User: The target is a C-type lectin domain-containing protein from Aspergillus.

Target sequence: MLFAIASLLTTALAAQGALAASTTSTLGTQHCHSADQYGKYKDVKARVQQFGASMACYKKGGIISSGDSPISWYVTGANDKPGYNYGISWIDGCEGEPQNSSTPVDGATCEDLLIGNWKNCNNNGAGGWIDAGCVRYTFYPSV

Starting nanobody, numbered sequentially: QVQLVESGGGLVQPGRSLRLSCAASGYDFSNWNHAWYRQAPGKQRELVASINGRGNANYADSVKGRFTISRDNGKNTVYLQMNSLKPEDTAVYYCNVKGTSYWGQGTQVTVSS

Here is the predicted structure of the unmutated complex.
């Protein structure tokens, strides 16, 4: 009886872990920054975007919850060119369970969301933001 | 826990100056751009000034030449020097970590003759 209880508890923990493995957070609407507020920089290189997004997405172990320090990554621009800012943060006041910021939603990666904040915005390269559940993904050039 | 605390607001006459401070804690301040926004009653929140990690600044047209944003990375603080204040500058002024939902509580600036 005690061994059966221990086995059921172990099975229940494994089942809860499996049930929690889903990344079915709701993906929000794409938002694009105003170029007046974030500056203009159209000369954003796709390869640099892939590098910067990956560094932001995997800088920490991926689990984020309310109260955690925002994750940032900055890619330095060459000489007199702007750098690139990538941010992943819990939305202040959002009530929700901890999320894996590296795997925000089914069908899109953390990198897809960060790069999409530039690629999907026709705003002279000012970038944008998008939310997945309680987690905000942002990109902007540092002008 | 991210915190932004504004101070330095008050009631002043037109043409006078105020200096706002935003004391930040709970995050890697040096790696983020920061901004001052303002909101007058019944109006949308609007950008006043922003500053990047290297100290480069941008300003709304309505405040260019009168306001100066600065930062002190050693003190985790962003400043807004507001000179030649006008009644139209009356608003609650908010500090923001750019690209995030983190805002200060705001500080009231009232410019009245």
């Amino acid at each position: 009886m005690l061994f059966a209880i221990a086995s059921l508890l172990t099975t229940a923990l494994a089942a809860q872990g499996a049930l929690a493995a889903s990344t079915t957070s709701t993906l929000g609407t794409q938002h694009c920054h105003s170029a007046d507020q974030y500056g203009k920089y159209k000369d954003v290189k796709a390869r640099v975007q892939q590098f910067g997004a990956s560094m932001a997405c995997y800088k920490k172990g991926g689990i984020i919850s309310s109260g955690d320090s925002p994750i940032s990554w900055y890619v330095t621009g060459a000489n007199d060119k702007p750098g690139y800012n990538y941010g992943i943060s819990w939305i202040d006041g959002c009530e929700g369970e901890p999320q894996n910021s590296s795997t925000p939603v089914d069908g899109a990666t953390c990198e897809d969301l960060l790069i999409g904040n530039w690629k999907n915005c026709n705003n002279n390269g000012a970038g944008g933001w998008i939310d997945a559940g309680c987690v905000r993904y942002t990109f902007y050039p540092s002008v | 826990q991210v915190q932004l605390v504004e101070s330095g607001g008050g009631l002043v006459q037109p043409g006078r100056s105020l200096r706002l401070s935003c004391a930040a804690s709970g995050y890697d301040f040096s790696n983020w751009n920061h901004a001052w926004y303002r909101q007058a009653p019944g109006k949308q929140r609007e950008l006043v000034a922003s500053i990047n990690g290297r100290g480069n600044a941008n300003y709304a047209d309505s405040v260019k030449g009168r306001f100066t944003i600065s930062r002190d990375n050693g003190k985790n603080t962003v400043y807004l020097q507001m000179n030649s204040l006008k009644p139209e500058d009356t608003a609650v002024y908010y500090c923001n970590v750019k690209g995030t939902s983190y805002w200060g509580q705001g500080t009231q600036v009232t410019v009245s003759s």

All structures and binding effects here are computed estimates that experiments would have to confirm.

The first design combines G99Y and Y102I in the binder's CDR3. G99 makes a backbone hydrogen bond to the target's Y38, while Y102 rests against target P70 and D92 and hydrogen-bonds to the W90 backbone. Could you tell me whether these edits make a weaker binder?

Expert: Yes, a far weaker one is predicted, with no reliable binding pose. Crowding at 99 or losing the tyrosine at 102 could each be responsible. The starting design remains the parent sequence.

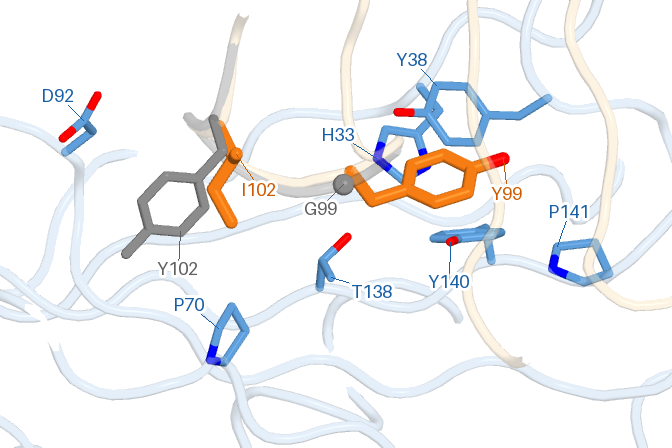
G99Y and Y102I overlaid on the parent's pose near target Y38, P70 and D92, with old side chains gray, new ones orange and target residues blue. Here and below, any dashes link polar atoms that lie close in one sampled model; a bond that most other predictions lack is treated as absent in the text.

User: Binder N52, in CDR2, grazes target S142 and V143. K98, in CDR3, contacts target Y38 and Y140 and hydrogen-bonds to Q37 and Y140. What affinity change is expected for N52S with K98G?

Expert: An increase is expected, and both edits carry forward. S52 hydrogen-bonds to the target's V143 backbone, while G98 only brushes the tyrosines. Binder N33 gains contact with Y38 and a backbone bond to Y140, and binder S50 bonds to the Q37 backbone. Smaller side chains may let their neighbors settle closer, though neither edit can be credited alone.

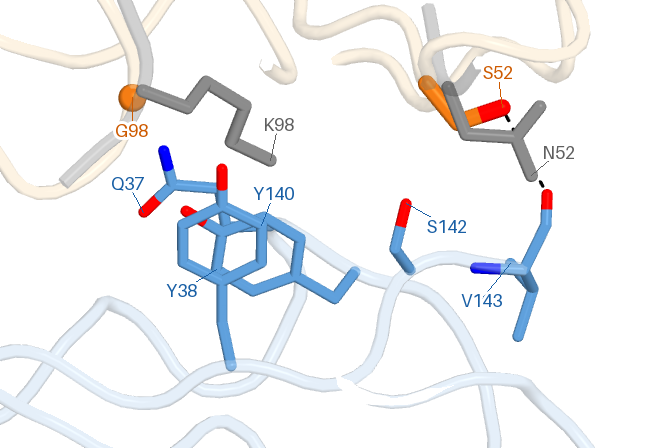
K98G and N52S with target Q37, Y38, Y140 and V143.

User: Binder G99 now lightly touches several target residues, including H33, Y38, T138 and Y140. Does G99F improve binding?

Expert: No, predicted binding is far worse, and no convincing pose emerges. This spot is probably too enclosed for a ring, which would also fit the G99Y result.

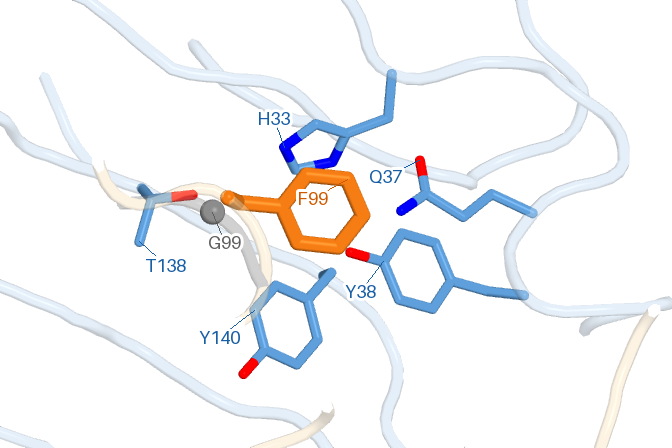
G99F overlaid on the parent's pose near target H33, Y38, T138 and Y140.

User: In CDR1, binder N33 lies against target Y38 and Y140, hydrogen-bonding to S142 and, through its backbone, to Y140. Is N33I an improvement over the parent sequence?

Expert: Yes, a predicted improvement, so it joins the parent sequence. I33 gives up the S142 bond but keeps the rest. Binder G99 regains its backbone bond to Y38, while binder N58 stops packing against target Q37. A nonpolar side chain probably suits the two aromatic rings better than an amide does.

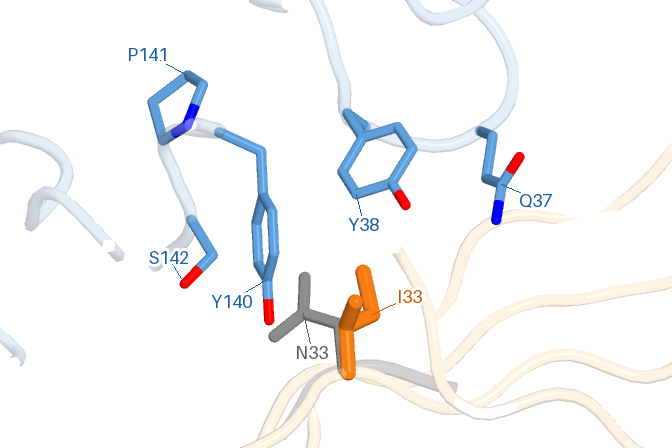
N33I with target Y38, Y140 and S142.

User: Binder S101, in CDR3, touches target I91 and hydrogen-bonds to the D92 backbone. Is S101N expected to increase affinity?

Expert: No, a decrease is expected. N101 still touches I91 but loses the D92 bond, although binder N56 gains one to the target's V143 backbone. Serine's short reach probably places its hydroxyl where the longer amide cannot bond.

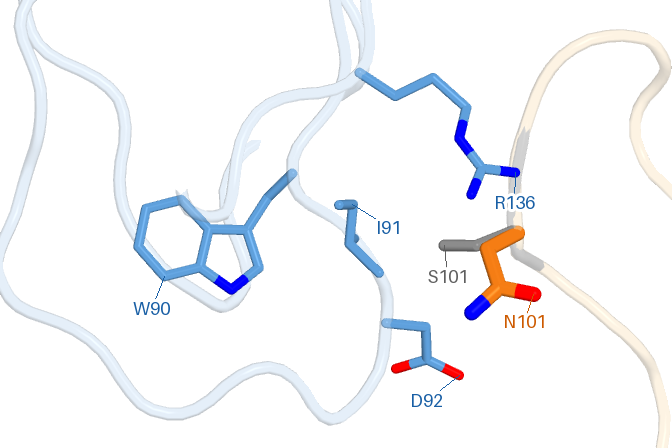
S101N with target I91 and D92.

User: Binder Y102 still sits against target P70 and D92 and bonds to the W90 backbone. Would Y102W make a weaker binder?

Expert: Yes, far weaker in the prediction, with no dependable pose. Tryptophan is aromatic too, but it is bulkier and lacks the hydroxyl that probably anchors tyrosine to W90.

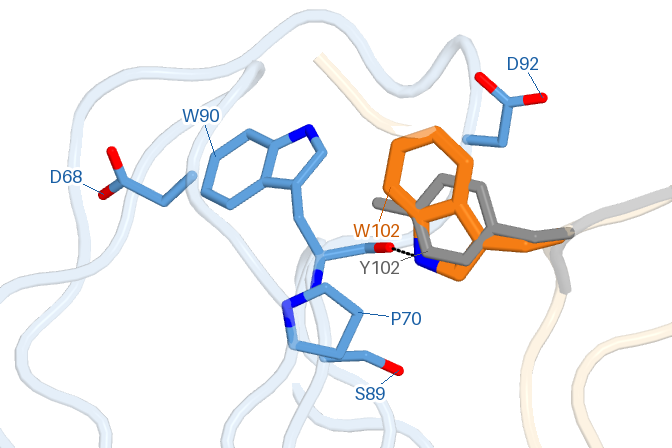
Y102W with target P70, W90 and D92.

User: What affinity change is expected for Y102M, replacing those same contacts with a flexible side chain?

Expert: A large predicted decrease, again without a settled pose. Methionine offers neither a flat ring for the target's P70 nor a side-chain hydrogen bond donor, so greasy bulk alone seems insufficient.

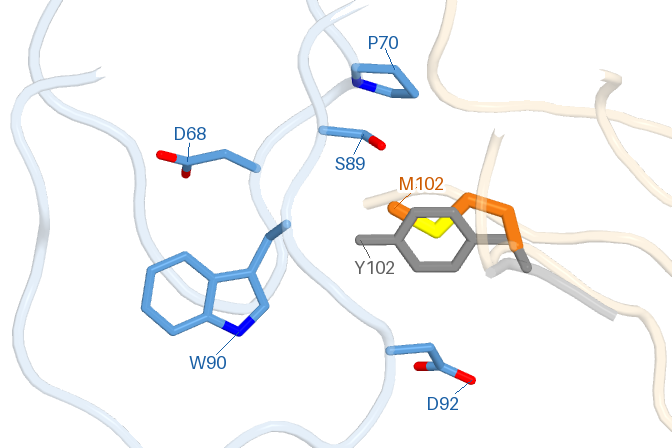
Y102M with target P70, W90 and D92.

User: Binder I33 nestles against target Y38 and Y140, with a backbone bond to the latter, and N56 in CDR2 touches target V143. Does I33E with N56G improve binding?

Expert: No, predicted binding is worse. E33 keeps the old contacts and adds hydrogen bonds to target Q37 and Y38, but G56 hardly reaches V143. Binder S50 and G99 lose their bonds to Q37 and Y38. The new bonds may not repay burying a charge, though the lost packing at 56 could also be the cause.

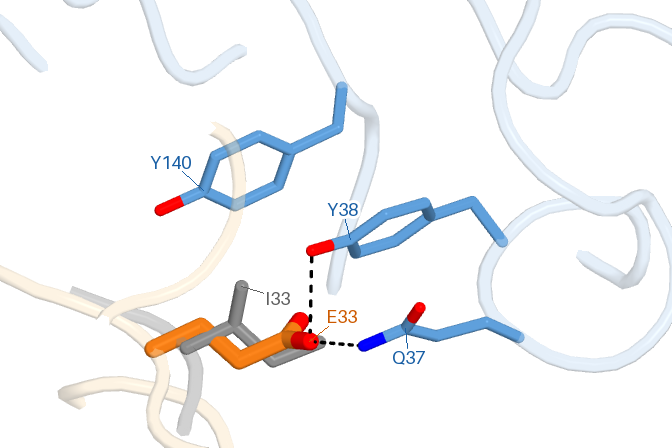
I33E with target Q37, Y38 and Y140.

User: Binder W32, in CDR1, covers target P70, S72 and G87. Is W32N an improvement over the parent sequence?

Expert: No, it is a large predicted step backward, leaving the pose uncertain. The broad indole probably fills a shallow surface over these small residues that asparagine cannot span.

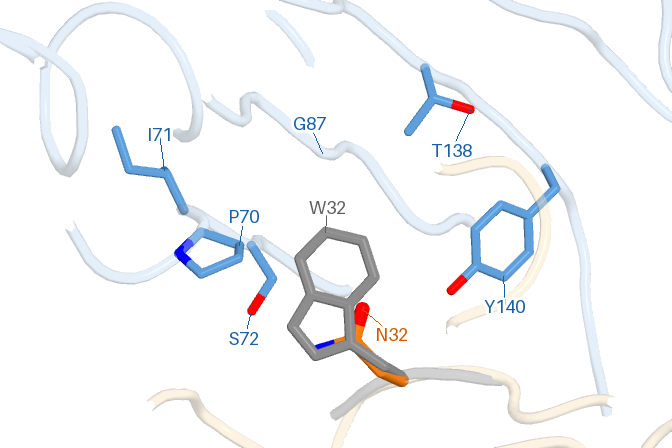
W32N overlaid on the parent's pose near target P70, S72 and G87.

User: Binder N58, in CDR2, hydrogen-bonds to the backbone of target Q37. Is N58D expected to increase affinity?

Expert: No, a large decrease is expected, and the pose is unreliable. Aspartate has nearly the same shape, but it lacks the amide's hydrogen bond donor and may be repelled by the target's nearby D36.

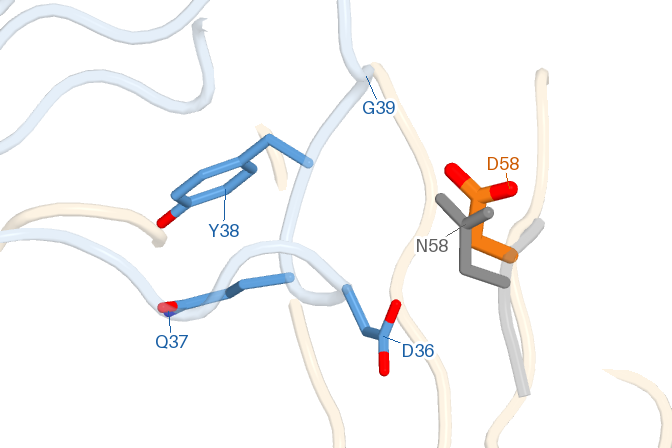
N58D with target D36 and Q37.

User: The next design pairs R54E with N58L. Binder R54, in CDR2, leans on target V143, and N58 has that Q37 bond. Does the pair make a weaker binder?

Expert: Yes, much weaker by prediction, with no trustworthy pose. Leucine's side chain cannot hydrogen-bond, and glutamate reverses the charge at 54. Either could matter.

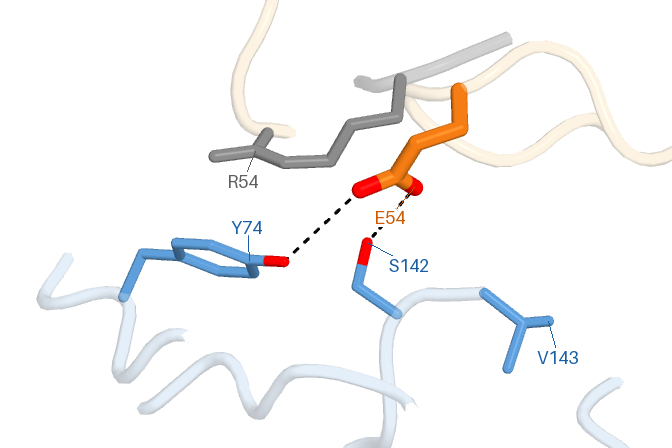
R54E with target S142 and V143.

User: What affinity change is expected for Y102E, replacing the ring that meets target P70 and D92?

Expert: A large decrease is computed, and no clear pose forms. As with the other replacements, tyrosine's ring and hydroxyl are gone, and here a negative charge near target D92 probably adds repulsion.

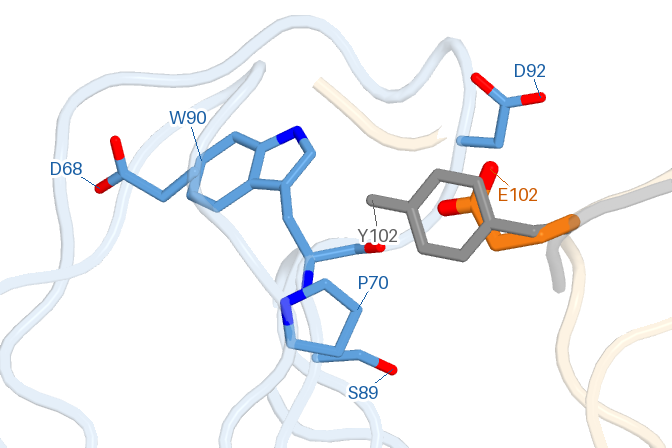
Y102E overlaid on the parent's pose near target D68, P70, W90 and D92.

User: Binder Y27, in CDR1, rests on target P70, while S101 touches I91 and bonds to the D92 backbone. Does Y27S with S101V improve binding?

Expert: No, modelled binding is far worse, with no credible pose. Valine lacks the hydroxyl that S101N suggests is useful, and serine removes a ring beside P70. Their shares of the loss cannot be separated.

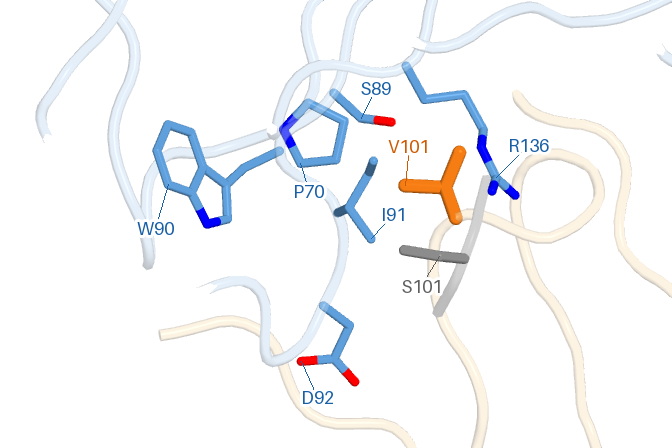
S101V overlaid on the parent's pose near target I91 and D92.

User: Is R54D alone, replacing the arginine against target V143, an improvement over the parent sequence?

Expert: No, it is a large step backward in the prediction, with the pose unresolved. Aspartate may be too short to cover V143. That residue also ends the modelled chain, so its terminal carboxylate could repel an acid, which would fit R54E as well.

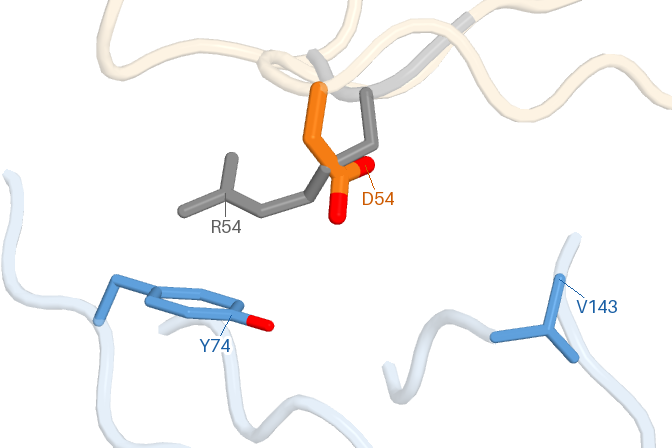
R54D with target Y74 and V143.

User: Binder G98 only skims target Y38 and Y140. Is G98F expected to increase affinity?

Expert: No, a large decrease is expected, with no well-defined pose. The original flexible lysine fit here, but a rigid ring probably cannot, especially beside binder I33.

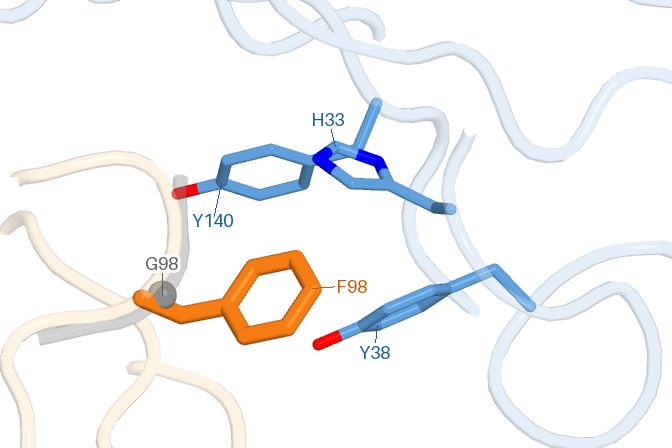
G98F with target H33, Y38 and Y140.

User: Binder G26, in CDR1, makes a backbone hydrogen bond to target S69. Would G26L make a weaker binder?

Expert: Not weaker, but far stronger in the prediction, so this edit is kept. L26 settles against target P70, which binder V2 and Y27 no longer cover, and Y27 takes over the backbone bond to S69. Binder D28 gains a salt bridge with target K60, and binder N31 meets target Y74. Leucine probably gives the proline a good nonpolar partner while shifting the loop into wider contact.

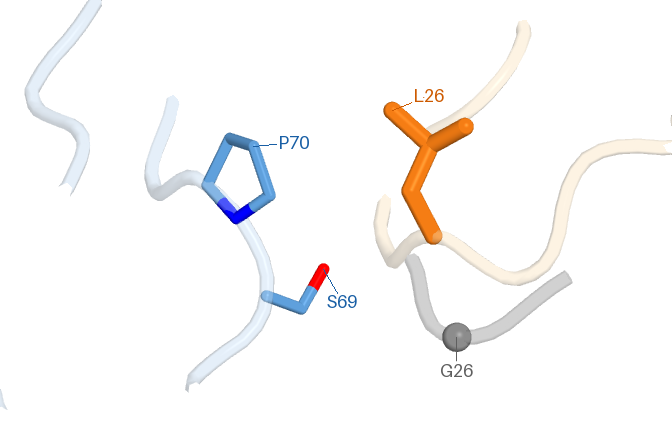
G26L with target S69 and P70.

User: Which design is best overall?

Expert: The one carrying G26L, N33I, N52S and K98G. It has a confidently modelled interface and is predicted to bind far better than the start.

Final sequence: QVQLVESGGGLVQPGRSLRLSCAASLYDFSNWIHAWYRQAPGKQRELVASISGRGNANYADSVKGRFTISRDNGKNTVYLQMNSLKPEDTAVYYCNVGGTSYWGQGTQVTVSS

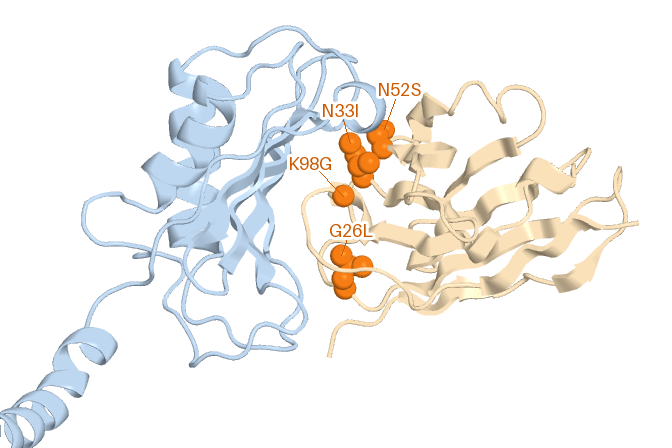
The final complex, with the target pale blue, the binder pale orange and side chains that differ from the start as orange spheres.

User: What does this target want from a binder?

Expert: The predictions favor nonpolar and aromatic cover around target P70, supplied by binder L26, W32 and Y102. Tyrosine looks especially important at 102, where it also bonds to the target's W90 backbone. Against target Y38 and Y140, they favor isoleucine at binder position 33, with glycines at 98 and 99 making backbone hydrogen bonds.

Around these patches, they favor short polar side chains that reach the target's backbone: S101 to D92, S50 to Q37, and S52 and N56 to V143. Binder R54 and N58 are also worth keeping.

They disfavor aromatic rings at binder positions 98 and 99, acids at 54, 58 and 102, a small polar replacement for W32, and swapping the serine at 101 for a longer amide.